The target is a DUF6884 domain-containing protein from Mycobacteriales.

Target sequence: MKGGVLVVVACAAAKREYPAPAAELYCSNHFTFMLTAARSEAADTTRVCGKPAGVAIVSALHGLVDLDTVIAPYDLKMGQPGACGPDLLAAQLCVRRPDEIIAMLPAAYLKALSAGVHLVNEAGIADIVLMDAFEAAPGIGYQRGVAASLLRNAGSIGTARLASIEVDSADG

Starting nanobody, numbered sequentially rather than by an antibody scheme: QLQLVESGGGLVQAGGSLRLSCTASGSTSFMGWFRQGPGKEREFVAVIHIVRGDPYYVDSVKGRFTISRDNAKNTLYLQMNSLKSEDTAVYYCAAISSSGDYRFYWGKGTRVTVSS

The two are predicted to dock like this:
């Protein structure tokens, strides 16, 4: 689908033992929480911007995967040989061509995706704006604070303040 | 520098077939075909991830075009069947080098003209 907004989350190490839709394959509490926040962000974006918005997963093995795509469990982490790189992501972005990507990703995933976006933009194939939802929140505790804020329609000043405080204790 | 040389363009009647070839001078991780019609921007046609072998196509060519690669010859093919006048364009081979510089390399293009 050309255009619109794509909210992306990372896969997880914990997986079901059998093939499942990508949204159901990854079974960690952290993944489920991030996916729920991403769905909320996509719904809010459609309401506010009037553009189509959806959610995809960045899989270490498969790159960008739609939520309902059935995939088999695998044992591969970003950065390992055979893992998704900017070249695979660029190929998939040639097809998808969103206007904007809202990334809710750990650093390694964001780095690969950013390089893929740069490739297609520099080639003149697309004009994608990549937004890092976690720009001010590098650690997992602070990223969950950002995600919680996305789930709360209006956002809370108190919640945002707590999320900011948690950034001081995060490790990379 | 990765070099890409296309061949196989020409004049063909609507409904006909044509096969494009592109030979790369070095290792690639991604190869594909893009095209630019008269007065149009360059658009995606088909790509293949070299290691995975998965092809990706723009909707307008699905079922008519087939992308494939001969790894031994480092050559990319585009089999174009059931050609239509809207397929008239300069077709460009594109690739990403395996050397890790993560940039697109482009061929000079080969002209395809589909007459009705």
């Amino acid at each position: 689908m050309k255009g619109g907004v794509l909210v992306v989350v990372a896969c997880a190490a914990a997986k079901r033992e059998y093939p499942a839709p990508a949204a159901e394959l990854y079974c960690s509490n952290h993944f489920t929480f991030m996916l729920t926040a991403a769905r909320s962000e996509a719904a809010d974006t459609t309401r506010v911007c009037g553009k189509p918005a959806g959610v995809a997963i960045v899989s270490a093995l498969h790159g960008l995967v739609d939520l309902d795509t059935v995939i088999a469990p695998y044992d591969l982490k970003m950065g390992q040989p055979g893992a998704c790189g900017p070249d695979l992501l660029a190929a998939q972005l040639c097809v998808r061509r969103p206007d904007e990507i809202i990334a809710m990703l750990p650093a390694a995933y964001l780095k690969a995706l950013s390089a893929g976006v740069h490739l297609v933009n520099e080639a003149g194939i697309a004009d994608i704006v990549l937004m890092d939802a976690f720009e001010a929140a590098p650690g997992i505790g602070y990223q969950r604070g950002v995600a919680a804020s996305l789930l709360r329609n209006a956002g809370s000043i108190g919640t945002a303040r707590l999320a900011s405080i948690e950034v001081d204790s995060a490790d990379g | 520098q990765l070099q890409l040389v296309e061949s196989g363009g020409g004049l063909v009647q609507a409904g006909g077939s044509l096969r494009l070839s592109c030979t790369a001078s070095g290792s690639t991780s991604f190869m594909g075909w893009f095209r630019q019609g008269p007065g149009k921007e360059r658009e995606f046609v088909a790509v293949i991830h070299i290691v995975r072998g998965d092809p990706y196509y723009v909707d307008s060519v699905k079922g008519r075009f087939t992308i494939s690669r001969d790894n031994a010859k480092n050559t990319l093919y585009l089999q174009m069947n059931s050609l239509k006048s809207e397929d008239t364009a300069v077709y460009y081979c594109a690739a990403i080098s395996s050397s890790g510089d993560y940039r697109f390399y482009w061929g000079k293009g080969t002209r395809v003209t589909v007459s009705s």

All structures and binding outcomes here are computed predictions, not experimental measurements.

The first variant, V47Y/F104Y, ranks far worse than the starting design, which remains the current lead. In the lead, binder Val47 rests against target Ala91, and binder Phe104 lies on a hydrophobic patch formed by target Leu119, Ala123 and Ile125. The variant cannot be placed reliably on the target. Extra bulk or a buried hydroxyl may suit these nonpolar surfaces poorly, but neither replacement is tested alone.

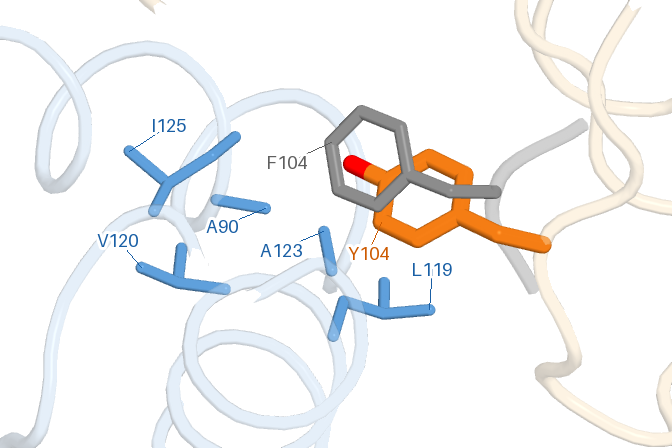
F104Y, with the old side chain in gray, the new one in orange and target residues including Leu119, Ala123 and Ile125 in blue. The close-ups each come from a single predicted structure, whose polar contacts are dashed; a bond that most other predictions lack is treated as absent in the text.

H49Y/P55I comes out ahead in the prediction and becomes the current lead. Binder Tyr49 lies against target Asp87 and Leu88, as the histidine did, while position 55 makes no consistent contact with either side chain. Elsewhere, binder Tyr102 reaches target Asp87, and binder Val47 eases away from target Ala91. These small shifts do not clearly explain the gain.

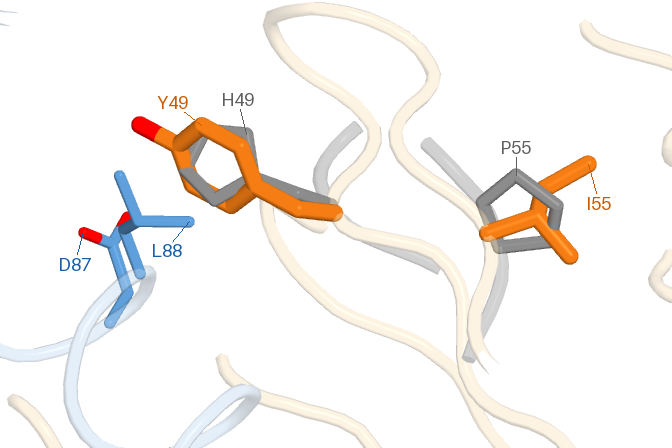
H49Y/P55I, shown with target Asp87 and Leu88.

With Y49D/F104L, the nanobody is expected to be a far weaker binder, and its placement is uncertain. Aspartate would put a negative charge where the tyrosine ring meets target Asp87. Leucine would offer less surface than Phe104 to target Leu119, Val120, Ala123 and Ile125. Both charge repulsion and lost packing are plausible causes.

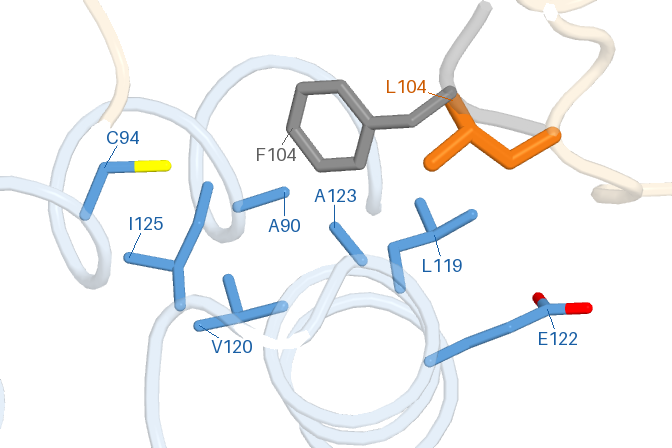
F104L beside target Leu119, Val120, Ala123 and Ile125.

V47L/R103I/F104T ranks worse than the current lead. Binder Leu47 reaches target Ala91 and Cys94, where valine only grazed Ala91, and position 103 stays at the fringe of target Leu119. The small, polar Thr104 keeps only target Ala123, giving up Leu119, Val120 and Ile125. That loss probably outweighs the added contact at position 47.

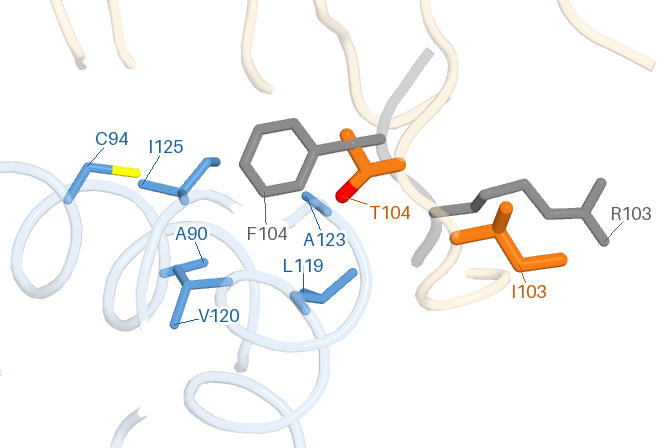
R103I/F104T, with target residues including Leu119, Ala123 and Ile125.

The single replacement V51P ranks better and is carried forward. Neither valine nor proline at this binder position touches the target consistently, so contacts do not account for the result. Proline restricts the backbone and may steady the loop carrying binder Tyr49 and Arg52, which do reach the target.

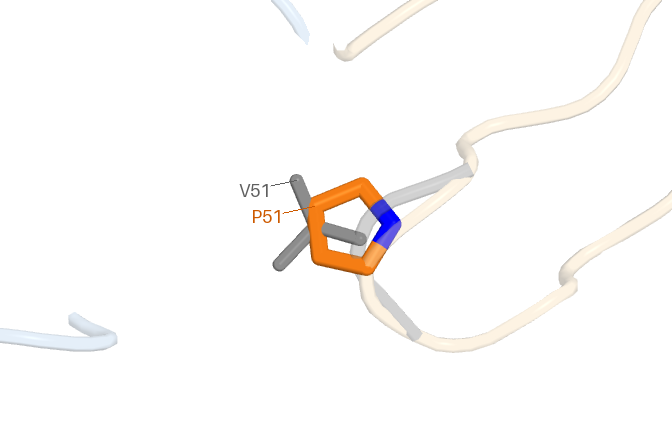
V51P, with no target residue near enough to be drawn.

S29D/R52K/F104L falls far behind in the prediction. Binder Ser29 forms a hydrogen bond with target Asp87, whereas Asp29 sets one negative charge beside another. Binder Lys52 preserves the arginine's hydrogen bond to the backbone of target Leu61. Binder Leu104 retains target Ala123 but loses Leu119 and Ile125, making positions 29 and 104 the likelier sources of the drop.

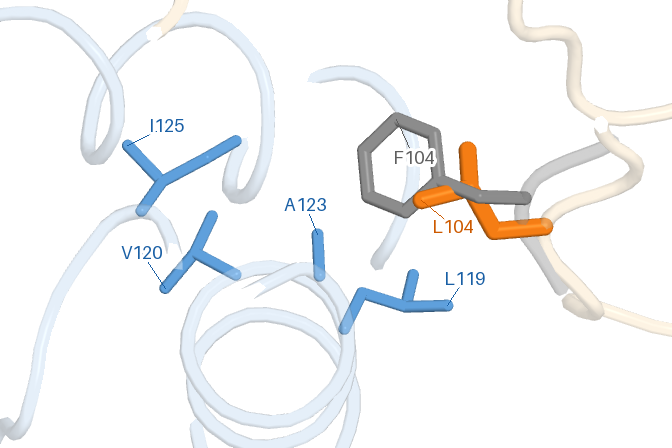
F104L and target Leu119, Val120, Ala123 and Ile125.

Y49E/R103E/F104V also ranks far worse, with no dependable model of the complex. Judging from the lead, binder Glu49 would sit near target Asp87, and valine would be too short to span the patch under Phe104. Binder Arg103 only brushes target Leu119, so its replacement has little direct contact to lose, although it does reverse a charge.

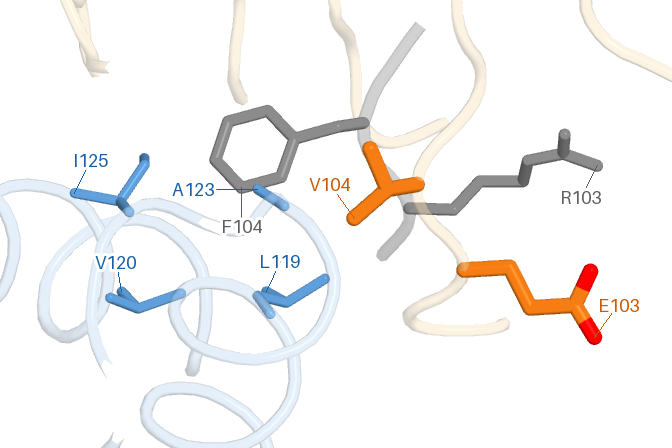
R103E/F104V, shown with target Leu119, Val120, Ala123 and Ile125.

Y56L alone is expected to give a far weaker binder. Tyr56 of the binder lies across target Ala91 and Val95, one helical turn apart, while leucine reaches only Val95. Since nothing else is replaced, the loss belongs to this position. The broad aromatic ring seems to cover the helix face in a way the shorter, branched side chain cannot.

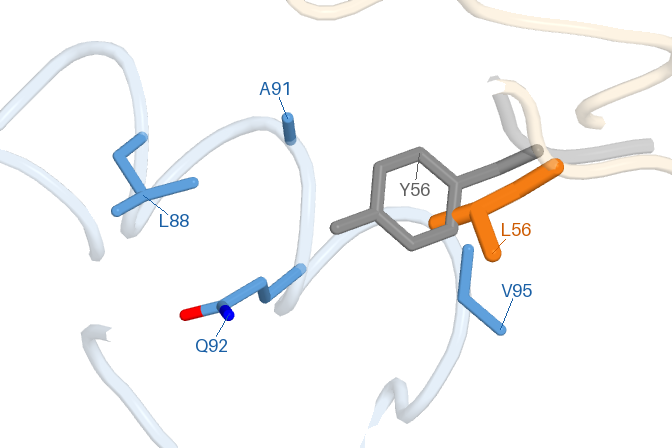
Y56L beside target Leu88, Ala91, Gln92 and Val95.

Y102R ranks about level with the current lead and is not kept. Binder Tyr102 touches target Pro86 and Asp87. Arginine keeps Pro86, adds target Leu119 and forms a salt bridge with Asp87. An attractive new charge pair need not improve a design, perhaps because desolvating and ordering a long side chain offsets the benefit.

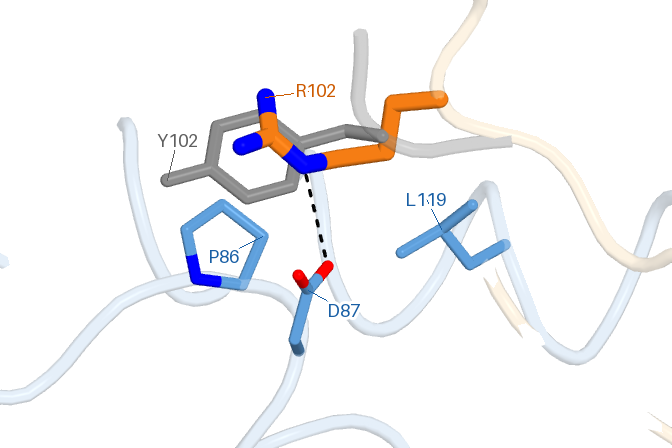
Y102R with target Pro86, Asp87 and Leu119.

F30L comes out ahead in the prediction and joins the current lead. Both side chains contact target Ala91, so this contact does not require a ring. Binder Ile96 now meets target Leu119, while binder Tyr102 leaves target Asp87. The smaller leucine may let nearby side chains settle more comfortably.

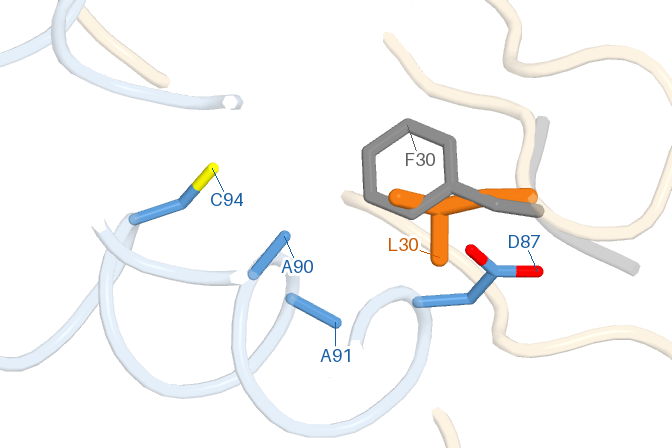
F30L near target Asp87, Ala90, Ala91 and Cys94.

R52N/D54L/S97A leaves the ranking essentially unchanged, and the lead stands. Binder Asn52 loses the hydrogen bond to the backbone of target Leu61, Leu54 loses a marginal contact with target Leu88, and position 97 has no stable contact either way. Among other shifts, binder Trp106 moves from target Ile125 to Ala123. The bond from Arg52 appears dispensable, unless the other changes compensate for it.

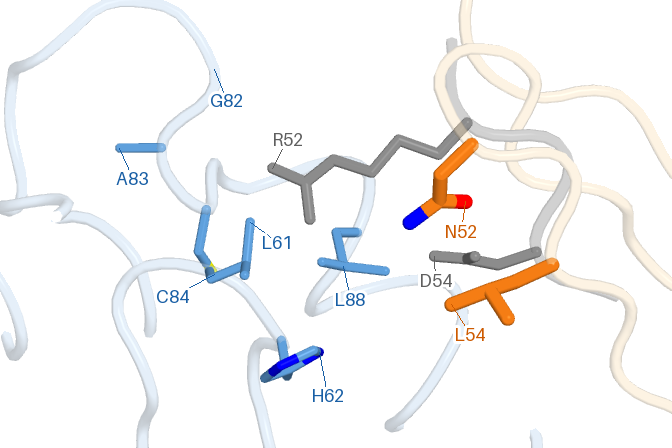
R52N/D54L, with target residues including Leu61, Gly82 and Leu88.

Y49H, which restores the starting residue, ranks about the same, so tyrosine stays. Histidine keeps the contacts with target Asp87 and Leu88 and adds a hydrogen bond to Asp87. Either ring evidently serves here, which cautions against crediting tyrosine alone for the earlier gain from H49Y/P55I.

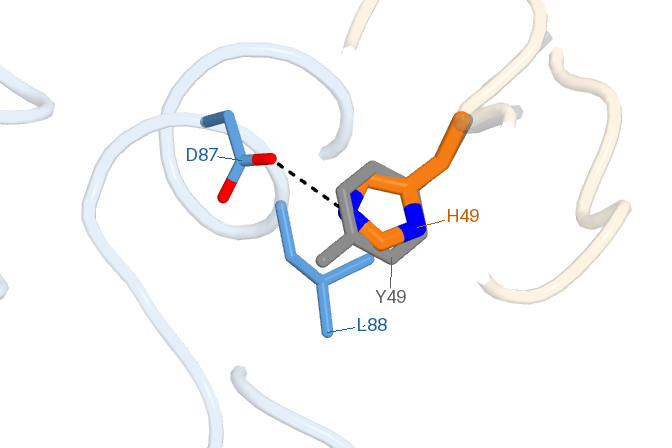
Y49H beside target Asp87 and Leu88.

R52Y comes out even in the prediction and is not adopted. Tyrosine makes a hydrogen bond to the backbone of target Leu61, as arginine does, and also leans on target Leu88. Elsewhere, binder Arg42 and Trp106 gain contact with target Ala123, while binder Phe104 and Trp106 lose target Ile125. Position 52 again looks tolerant, with no evident need for a positive charge.

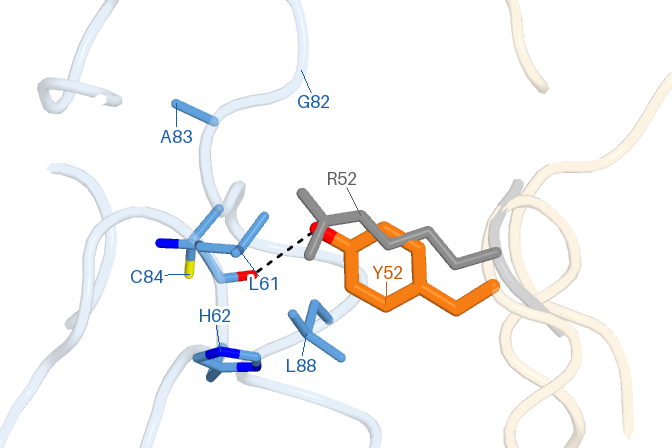
R52Y, with target residues including Leu61, His62 and Leu88.

L30I/D54S/F104E is expected to be a much weaker binder, and it yields no trustworthy bound arrangement. In the lead, binder Leu30 contacts target Ala91, and binder Asp54 hardly reaches target Leu88. The harshest change chemically is at position 104, where a carboxylate would face target Leu119, Ala123 and Ile125. It is the main suspect, though the other replacements may contribute.

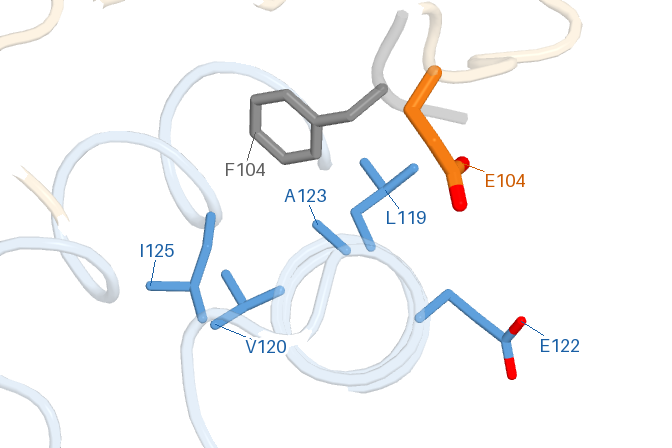
F104E with target Leu119, Glu122, Ala123 and Ile125.

Y49K/Y102D/F104L ranks far below the current lead, again without a reliable placement. It removes the binder rings that cover target Asp87 and Leu88 (Tyr49), Pro86 and Leu119 (Tyr102), and the hydrophobic patch (Phe104). Lysine could in principle pair with target Asp87, but any such benefit seems overwhelmed by lost packing or by the new acid at position 102.

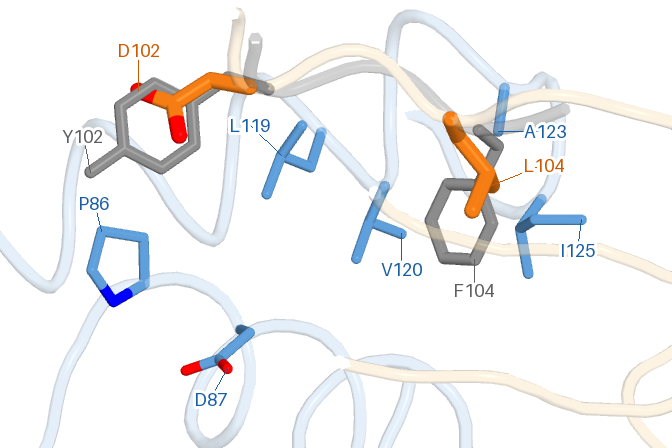
Y102D/F104L, with target residues including Pro86, Asp87, Leu119 and Ala123.

On its own, Y49D comes out behind in the prediction. Aspartate keeps the contact with target Leu88 but loses Asp87, as would be expected of like charges. The drop is smaller than for Y49D/F104L, which suggests that F104L added harm of its own, although the two variants come from different leads.

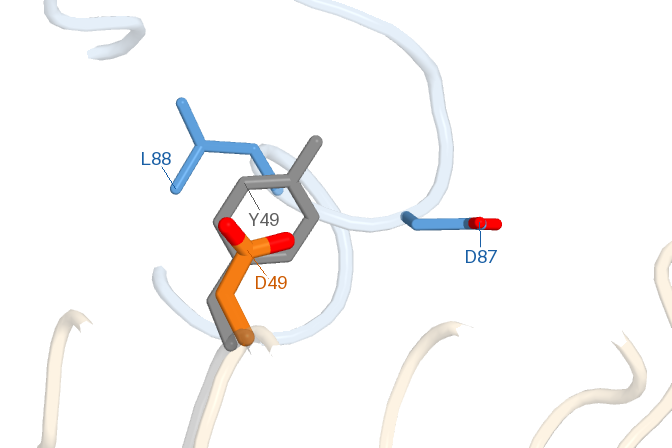
Y49D next to target Asp87 and Leu88.

I55P/I96K/Y102N ranks better and becomes the current lead. Binder Lys96 keeps the isoleucine's contact with target Leu119 and adds packing and a salt bridge with target Asp87, a good match for a hydrocarbon stem with a charged tip. Binder Asn102 trades packing against target Pro86 and Leu119 for a hydrogen bond to the backbone of target Ala115. Position 55 returns to proline, still without consistent contact.

The surrounding interface shifts too. Binder Arg42 and Trp106 engage target Ala123, and target Ile125 meets binder Phe44 instead of Phe104. Binder Leu30 leaves target Ala91, and binder Tyr56 loses a hydrogen bond to target Gln92. The new polar contacts plausibly help, but no single replacement can take the credit.

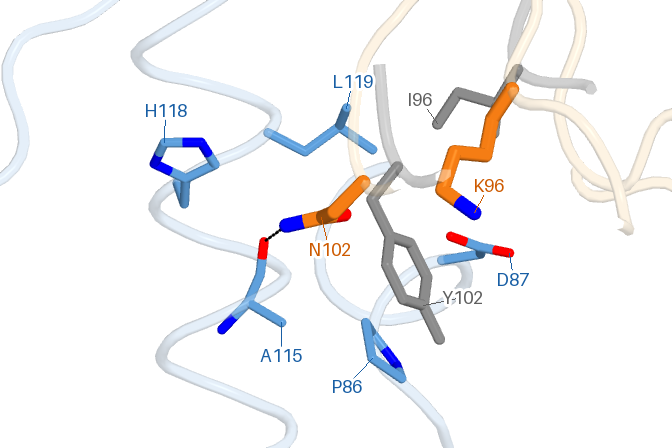
I96K/Y102N with target Pro86, Asp87, Ala115, His118 and Leu119.

This variant is the best overall. It differs from the start by F30L/H49Y/V51P/I96K/Y102N, ranks far better than the start, and has a confidently predicted interface.

Final sequence: QLQLVESGGGLVQAGGSLRLSCTASGSTSLMGWFRQGPGKEREFVAVIYIPRGDPYYVDSVKGRFTISRDNAKNTLYLQMNSLKSEDTAVYYCAAKSSSGDNRFYWGKGTRVTVSS

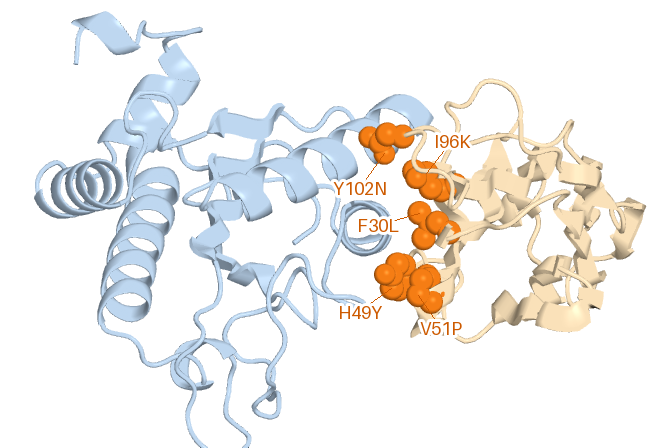
The whole final complex, with the target in pale blue, the binder in pale orange and the side chains that differ from the start as orange spheres.

The predictions favor a binder that covers the target's nonpolar helical surfaces with aromatic side chains. Binder Tyr56 lies over target Ala91, Gln92 and Val95, and leucine is a poor substitute. Binder Phe104 covers target Leu119 and Ala123, and every variant replacing it ranks worse, though always in company with other replacements. Binder Phe34, Phe44, Val47 and Trp106 extend this surface across target Ala91, Cys94, Val95, Ala123 and Ile125.

Around target Asp87, the predictions favor complementary binder residues: a hydrogen bond donor such as Ser29, a tyrosine or histidine ring at 49, and Lys96 together with Asn102, which bonds to the nearby target backbone. Leucine at binder position 30 and proline at 51 each help, possibly through shape, while position 52 accepts varied chemistry. The changes to avoid are acidic side chains facing target Asp87, loss of the ring at binder position 56, and smaller or more polar residues at 104.